# Design review: an antibody Fv against a helix-turn-helix domain protein

Target, a helix-turn-helix domain protein: MAMGVHPLNKDKFYKAMNLYISGQVSQVKAAKIAGCSKPTFLKYANKIYGGEELPDNLWGKKND

Starting Fv, with heavy (HC) and light (LC) variable domains: VH: QVQLVQSGAEVKKPGSSVKVSCKASGGGFRLPGASWVRQAPGQGLEWMGGIFLPLGITNYAQKFQGRVTITADESTSTAYMELSSLRSEDTAVYYCARWEPTTQDLDFWGQGTLVTVSS VL: DIQMTQSPSSLSASVGDRVTITCRASQSNGGPLNWYQQKPGKAPKLLIYAASNLQSGVPSRFSGSGSGTDFTLTISSLQPEDFATYYCQQGLGLRLTFGQGTKVEIK

A model of the two together, with the target as the first chain:
């Protein structure tokens, strides 16, 4: 079952997280690197802040 | 009652190290990030560094690079700051504060730990 | 790194006065500008985040404004409990810089 309509690239997302947290890019720039909007970047970053694992289908995986 | 509780005051000799702890306590209180900020007597606030606990990412102010180590234990919601090669000018109150990643602010502060470095 | 310069370094004011403190960043980095209050012997307390948002529990007489490199904290009617030192802070991610502080004293 496909869960999302905007799959993300896992490597790009965690790269963007590292650049943001280390103070190299703004949240806007981090979202661009991650390939999503700022609200979307923060939504999933907030799940990591809360200790949640991000769902596998976020990364473009499908269940048939 | 949620709070950040720091370890007690310390008196140290020059050349030694100090390790200050900062524990989040209280139901529902998260510590996603911690910053360490010091304040010498009569002086302003000086950011030393911090840690983002979920990914273990640390950042240090250039002034302290090589002398400060910031670690954390996410299972106990505790952050630590160790400052080595102490000098008299390191005498200060050392604060920990919760870094809120979304708003990028320090929204909750510990009570502070006085570290006195004297011969 | 950004340098933050506050003006004035200190001021004397009376209860009821309007107080304005400015903070200037050496360059704009897209990070939020925050304001903190510190009373003697106490830890700092967050007042305003992202230039203009009041932290929960902060009285409405405090306000913040500004963007880019120039920011202002205003206390519309100074109260006895507002005599303190005020710090601006800007950062980018987990890399923070504080202004030197502004001490507000009783006239």
């Amino acid at each position: 079952m496909a869960m999302g309509v905007h799959p993300l690239n896992k490597d790009k997302f965690y790269k963007a997280m590292n650049l943001y947290i280390s103070g190299q890019v703004s949240q806007v720039k981090a979202a661009k690197i991650a390939g999503c909007s700022k609200p979307t970047f923060l939504k999933y970053a907030n799940k990591i802040y809360g200790g949640e694992e991000l769902p596998d289908n976020l990364w473009g995986k499908k269940n048939d | 009652q949620v709070q950040l509780v720091q370890s007690g005051a310390e008196v140290k000799k020059p050349g030694s190290s100090v390790k200050v702890s900062c524990k989040a306590s209280g139901g529902g209180f998260r510590l996603p990030g911690a910053s360490w900020v010091r304040q010498a007597p009569g002086q302003g606030l000086e950011w030393m560094g911090g840690i983002f606990l979920p990914l273990g990412i640390t950042n240090y102010a250039q002034k302290f690079q090589g002398r400060v180590t910031i670690t954390a234990d996410e299972s106990t919601s505790t952050a630590y700051m160790e400052l080595s090669s102490l000098r008299s000018e390191d005498t200060a109150v050392y604060y920990c504060a919760r870094w809120e990643p979304t708003t990028q602010d320090l929204d909750f502060w510990g009570q502070g730990t006085l570290v006195t470095v004297s011969s | 790194d950004i340098q933050m310069t506050q003006s004035p370094s200190s001021l004397s004011a009376s209860v009821g006065d309007r107080v304005t403190i400015t903070c200037r960043a050496s360059q704009s980095n897209g990070g939020p500008l925050n304001w903190y209050q510190q009373k003697p012997g106490k830890a700092p307390k967050l007042l305003i985040y992202a230039a203009s948002n009041l932290q929960s529990g902060v009285p409405s007489r405090f306000s913040g404004s500004g963007s880019g490199t120039d920011f202002t904290l205003t206390i519309s009617s100074l109260q006895p409990e507002d005599f303190a030192t005020y710090y601006c802070q800007q950062g980018l991610g987990l890399r923070l810089t504080f202004g030197q502080g502004t001490k507000v004293e009783i006239k």

Residues are numbered sequentially along each chain, not by an antibody scheme, and those without an HC or LC label belong to the target. All structures and changes in binding described here were predicted, with none measured.

The site spanned a helix bearing Met17, Tyr20 and Ile21, the loop from Gly23 to Ser26, and a further helix bearing Asn46, Ile48 and Tyr49. In the starting model, HC Phe52 of CDR-H2 lay across both helices, CDR-H3 reached Tyr20, Gln27, Asn46 and Tyr49, and CDR-L3 followed Ile21 into the loop. Each mutant was built from the best design so far and compared with it.

## CDR-L1 and the surroundings of Tyr49

With LC Gly30→Asp installed in CDR-L1, the Fv was predicted to be a far superior binder. The glycine had made no steady contact, whereas the aspartate rested against Val28. Across the interface, HC Arg98 gained a hydrogen bond to Tyr49, HC Glu100 met the same ring and HC Pro101 reached Ala45, though HC Phe52 left Met17. Replacing a flexible glycine may have steadied the loop and the overall pose. The swap was kept.

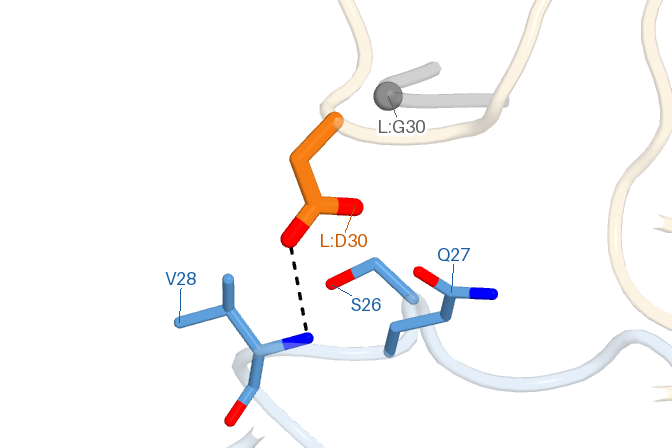
LC Gly30→Asp beside Ser26, Gln27 and Val28, with the old side chain gray, the new one orange and target residues blue. These views use one predicted model apiece and draw its polar contacts as dashes; the discussion ignores those that don't recur across predictions.

On swapping HC Pro32→Arg in CDR-H1 and HC Arg98→His in CDR-H3, predicted affinity stayed about level. The arginine kept proline's contact with Tyr49, extended to Gly50 and hydrogen-bonded to the backbone of both. The histidine preserved the bond to Tyr49 and leaned on that residue. HC Thr102 lost its backbone bond to Gln27, which may have offset these additions. Neither swap was kept.

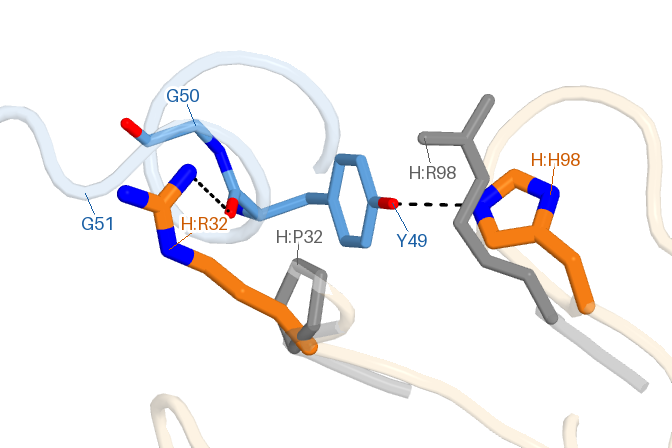
HC Pro32→Arg and HC Arg98→His near Tyr49, Gly50 and Gly51.

Set against the best design so far, the LC Gly31→Asp mutant was predicted to bind tighter. Where glycine had no steady partner, aspartate lay against Ser26 and Gln27 and hydrogen-bonded to the Gln27 backbone. A carboxylate suits an exposed backbone NH near the start of a helix, a plausible source of the gain. HC Leu55 lost touch with Ile48, but the swap was carried forward.

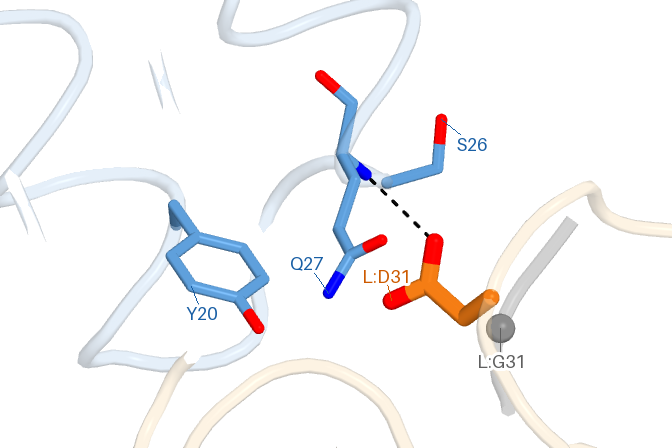
LC Gly31→Asp with Tyr20, Ser26 and Gln27.

## CDR-H2 and CDR-H3 around Ile21 and Tyr20

When the binder took on HC Pro54→Leu and HC Trp99→Leu, the predicted result was a loss of binding. Proline had sat against Ile48, while its replacement only grazed Ile48, Tyr49 and Gly51. Tryptophan had covered Ile21, but the smaller leucine found no steady partner. HC Arg98 and HC Glu100 also let go of Tyr49. Poorer hydrophobic fit probably mattered, though the blame could not be divided between the swaps, and both were dropped.

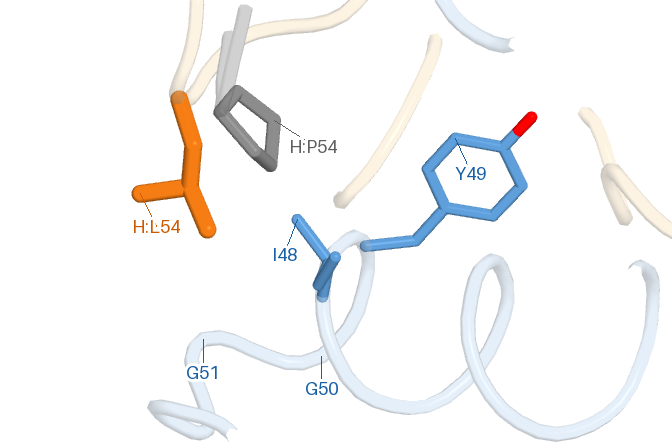
HC Pro54→Leu beside Ile48, Tyr49, Gly50 and Gly51.

Carrying HC Gln104→Glu, the Fv was modelled as a roughly equivalent binder. Glutamate retained the contact and hydrogen bond with Tyr20 and added a bond to Gln27. Elsewhere, HC Thr102 bonded to Asn46, and the bond to Tyr49 passed from HC Arg98 to the HC Trp99 backbone. The added polar contacts may only have repaid the cost of stripping water from a charge. Glutamine stayed.

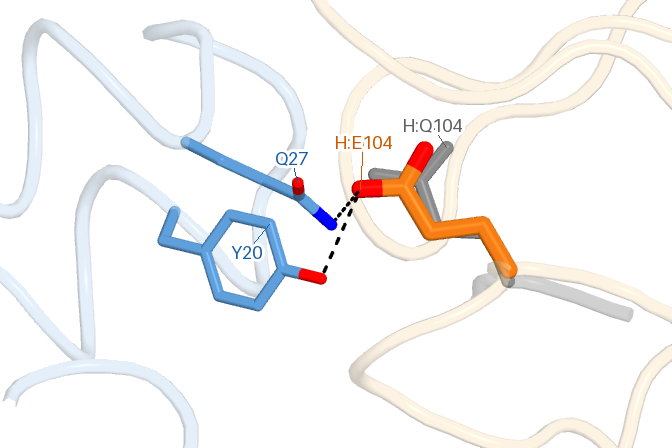
HC Gln104→Glu with Tyr20 and Gln27.

## The target loop from Gly23 to Ser26, and CDR-H1

With LC Leu92→Phe in CDR-L3, computed affinity hardly moved. Leucine had spanned Gly23, Val25 and Ser26, whereas the ring met only Gly23. The contacts with Val25 and Ser26 therefore seemed to be worth little, and the swap was not adopted.

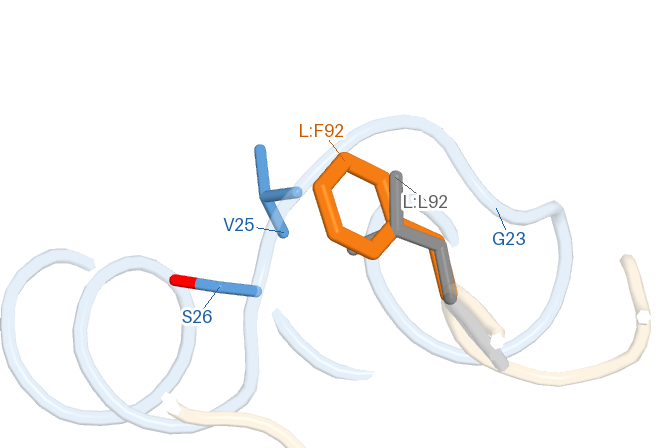
LC Leu92→Phe against Gly23, Val25 and Ser26.

The LC Gly93→Ile mutant, compared with the best design so far, was predicted to bind far more weakly. Glycine had lightly brushed Tyr20, Ile21 and Gly23. The mutant could not be placed reliably on the target, so its contacts were unknown. A branched side chain may have had no room there, or the loop may have needed backbone angles that favor glycine. Glycine was retained.

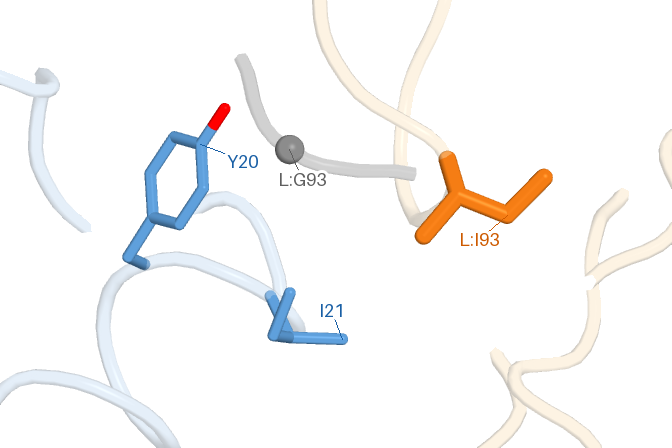
LC Gly93→Ile laid onto the earlier design's pose, near Tyr20 and Ile21.

Introducing HC Gly33→Tyr with LC Asp31→Tyr brought a large predicted loss of binding. The CDR-H1 glycine had just reached Tyr49, and the aspartate had held Ser26 and Gln27. This mutant also lacked a trustworthy pose. Either ring could have crowded the interface, and losing the aspartate's hydrogen bond could have contributed, but the causes were not separable. Both swaps were discarded.

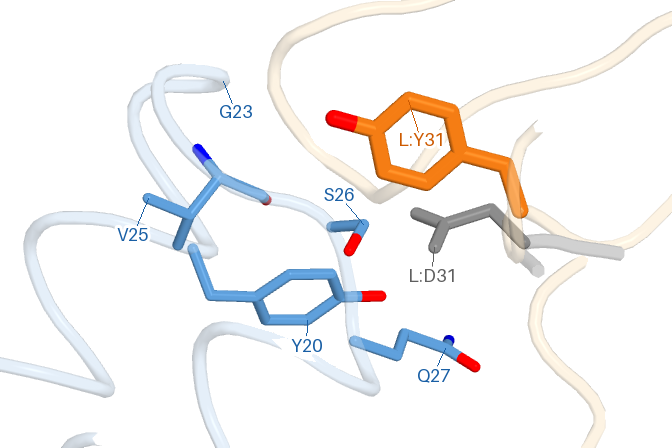
LC Asp31→Tyr laid onto the earlier design's pose, near Tyr20, Gly23, Val25, Ser26 and Gln27.

With LC Leu92→Lys in place, the Fv was expected to bind about as well as before. Lysine kept Gly23 and Val25, presumably through its aliphatic stem, and gave up Ser26. Since aromatic and charged replacements were both tolerated, the position looked permissive. Leucine remained.

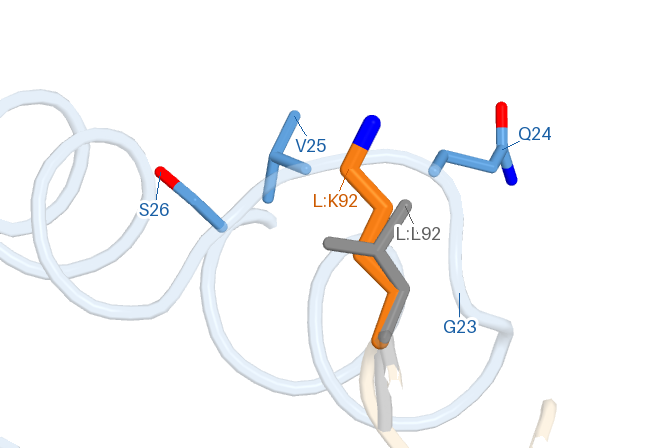
LC Leu92→Lys beside Gly23, Gln24, Val25 and Ser26.

## Heavy-chain contacts from Tyr49 to Tyr14

After HC Gly33→Ala and HC Glu100→Arg, predicted affinity increased. Alanine turned a glancing contact with Tyr49 into a steady one, while arginine touched that ring less than glutamate had. HC Phe52 regained Met17, and the HC Trp99 backbone bonded to Tyr49 as HC Arg98 released it. The methyl group may have filled a small gap, or the charge reversal may have helped CDR-H3 settle. Neither swap was tested alone, and both were carried forward.

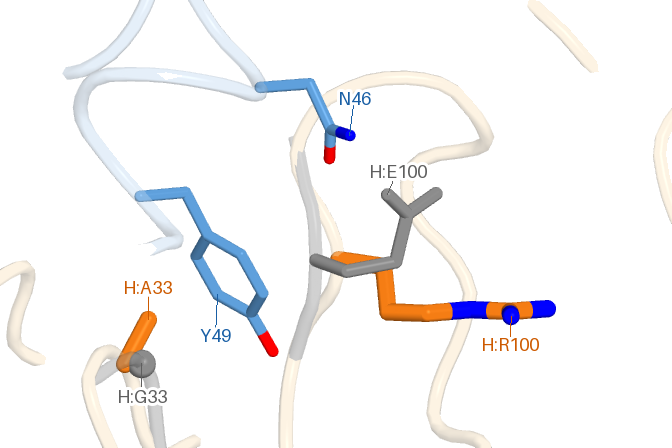
HC Glu100→Arg and HC Gly33→Ala near Asn46 and Tyr49.

The HC Arg98→Lys mutant and the best design so far were predicted to bind about equally. Arginine now only skimmed Tyr49, and lysine restored a hydrogen bond to it. That bond apparently added little, perhaps because water could serve either partner as well. The swap was not kept.

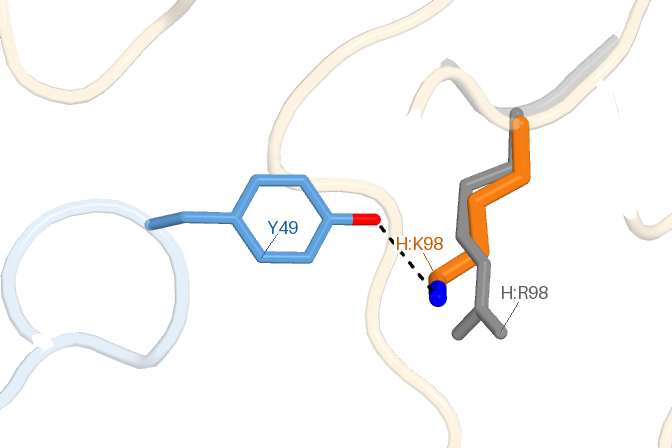
HC Arg98→Lys next to Tyr49.

Taking on HC Leu55→Phe and LC Leu94→Met produced no clear change in predicted binding. Phenylalanine kept Tyr14 and Met17 and also reached Ile48. Methionine preserved both the side-chain contact and the backbone-to-backbone hydrogen bond with Ile21. Nearby, HC Asn59 shifted its bond from the backbone of Ser22 to that of Ile21. Both replacements were hydrophobic, which probably explained the tolerance, but the leucines stayed.

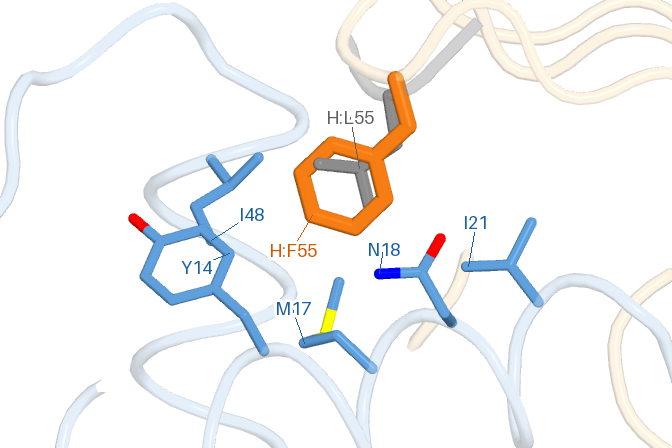
HC Leu55→Phe among Tyr14, Met17, Asn18, Ile21 and Ile48.

With HC Gln104→Met installed, the Fv came out as a comparable binder in the prediction. Methionine lay against Tyr20 without glutamine's hydrogen bond, and the light chain shed some contacts along Val25 to Gln27. Together with the glutamate result, this suggested that covering Tyr20 was enough at this position. Glutamine was retained.

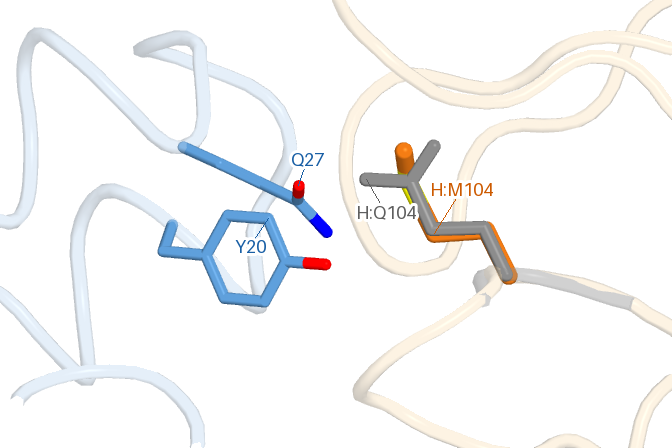
HC Gln104→Met with Tyr20 and Gln27.

On swapping HC Ala33→Pro, computed affinity decreased. Alanine's contact with Tyr49 vanished, and proline found no steady replacement. HC Pro32 also left Tyr49 and HC Phe52 left Met17, although HC Pro101 gained Ala45. Consecutive prolines may have forced CDR-H1 into a shape that drew it off the tyrosine. Alanine stayed.

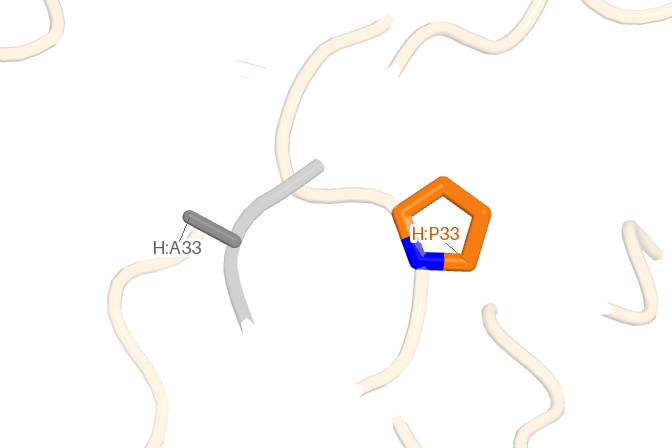
HC Ala33→Pro, with the old binder laid onto the new pose and no target residue close enough to draw.

## Around Gln27, Met17 and Asn46

Against the best design so far, the LC Asp31→Glu mutant was predicted to bind much the same. Glutamate kept the Ser26 contact and the hydrogen bond to the Gln27 backbone, though it no longer rested against Gln27. HC Pro101 and HC Thr102 picked up Asn46. A carboxylate able to reach that backbone seemed more important than its exact length. Aspartate was retained.

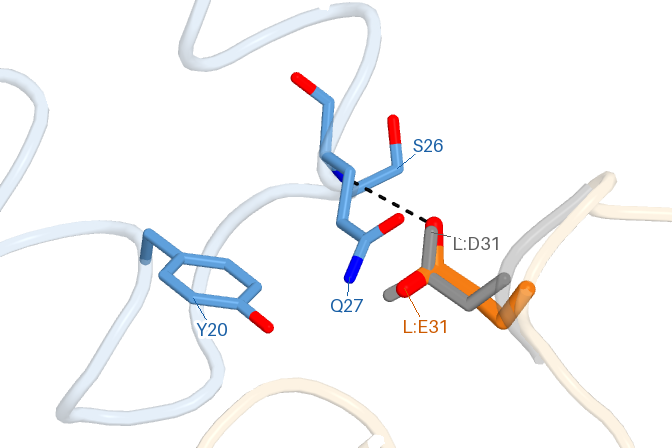
LC Asp31→Glu with Tyr20, Ser26 and Gln27.

When the binder took on HC Leu55→Asn, the model indicated weaker binding. Asparagine hydrogen-bonded to Asn18 but gave up leucine's contacts with Tyr14 and Met17, and HC Pro54 lost Ile48. Given that phenylalanine had been tolerated, this patch appeared to need nonpolar cover that a surface hydrogen bond could not replace. The swap was dropped.

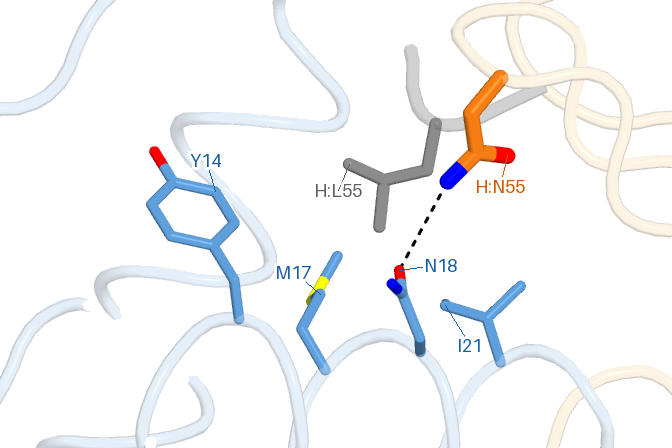
HC Leu55→Asn near Tyr14, Met17, Asn18 and Ile21.

Bearing HC Arg100→Tyr and HC Thr102→Val, the Fv was predicted to be about as good a binder. Tyrosine lay against Asn46 and Tyr49 and hydrogen-bonded to Asn46, where arginine had only grazed Tyr49. Valine, similar in shape to threonine, kept the Leu42 contact and the backbone bond to Gln27, and added Asn46. HC Phe52 lost Met17, possibly cancelling these gains. A positive charge at HC position 100 seemed dispensable, but neither swap was kept.

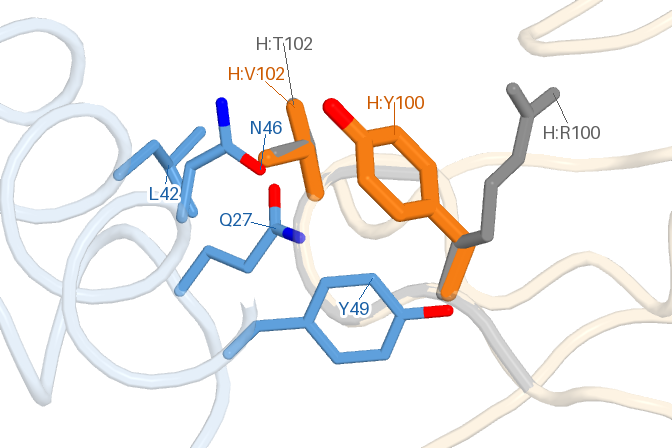
HC Thr102→Val and HC Arg100→Tyr with Gln27, Leu42, Asn46 and Tyr49.

With HC Pro101→Val and LC Arg95→Leu, expected affinity stayed put. Valine kept proline's backbone bond to Tyr20 and its Tyr49 contact, and spread to Ala45 and Asn46, while HC Ala33 lost Tyr49. Neither residue at LC position 95 touched the target steadily. The backbone bond evidently did not require proline. Both swaps were left out.

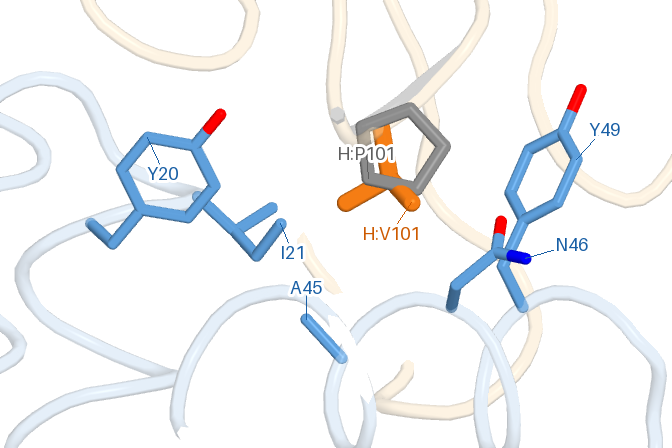
HC Pro101→Val among Tyr20, Ile21, Ala45, Asn46 and Tyr49.

## What the predictions favor at this site

The best design overall carried LC Gly30→Asp, LC Gly31→Asp, HC Gly33→Ala and HC Glu100→Arg. It had a confidently modelled interface and was predicted to bind far better than the starting Fv.

Final sequence: VH: QVQLVQSGAEVKKPGSSVKVSCKASGGGFRLPAASWVRQAPGQGLEWMGGIFLPLGITNYAQKFQGRVTITADESTSTAYMELSSLRSEDTAVYYCARWRPTTQDLDFWGQGTLVTVSS VL: DIQMTQSPSSLSASVGDRVTITCRASQSNDDPLNWYQQKPGKAPKLLIYAASNLQSGVPSRFSGSGSGTDFTLTISSLQPEDFATYYCQQGLGLRLTFGQGTKVEIK

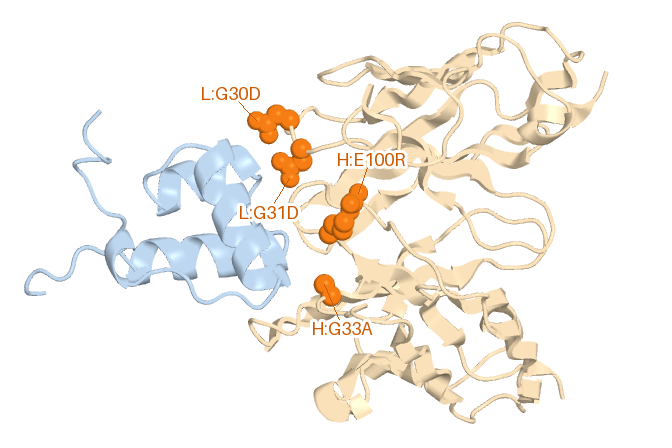
The whole final complex, with the target pale blue, the binder pale orange and side chains that differ from the start as orange spheres.

The predictions favored a hydrophobic center with an acidic edge. HC Phe52 covered Met17, Ile21, Ile48 and Tyr49, supported by HC Pro54, HC Ile57, HC Trp99 and a sizeable nonpolar side chain at HC position 55. At the edge, the clearest gains came from aspartate at LC position 30, against Val28, and at LC position 31, where either acid could bond to the Gln27 backbone. Beside Tyr49, the preferred combination was a small alanine at HC position 33 with arginine at HC position 100.

Main-chain hydrogen bonds tied LC Leu94 to Ile21, HC Pro101 to Tyr20 and HC Thr102 to Gln27, and each survived a change to a similarly sized side chain. LC position 92 and HC positions 98 and 104 accepted substitutes without benefit, and added hydrogen bonds at the latter pair brought no predicted gain.

The predictions argued against bulk at LC Gly93, proline at HC position 33 and a small polar residue at HC position 55. They also disfavored tyrosines at HC position 33 and LC position 31 together, and leucines replacing HC Pro54 and HC Trp99 together.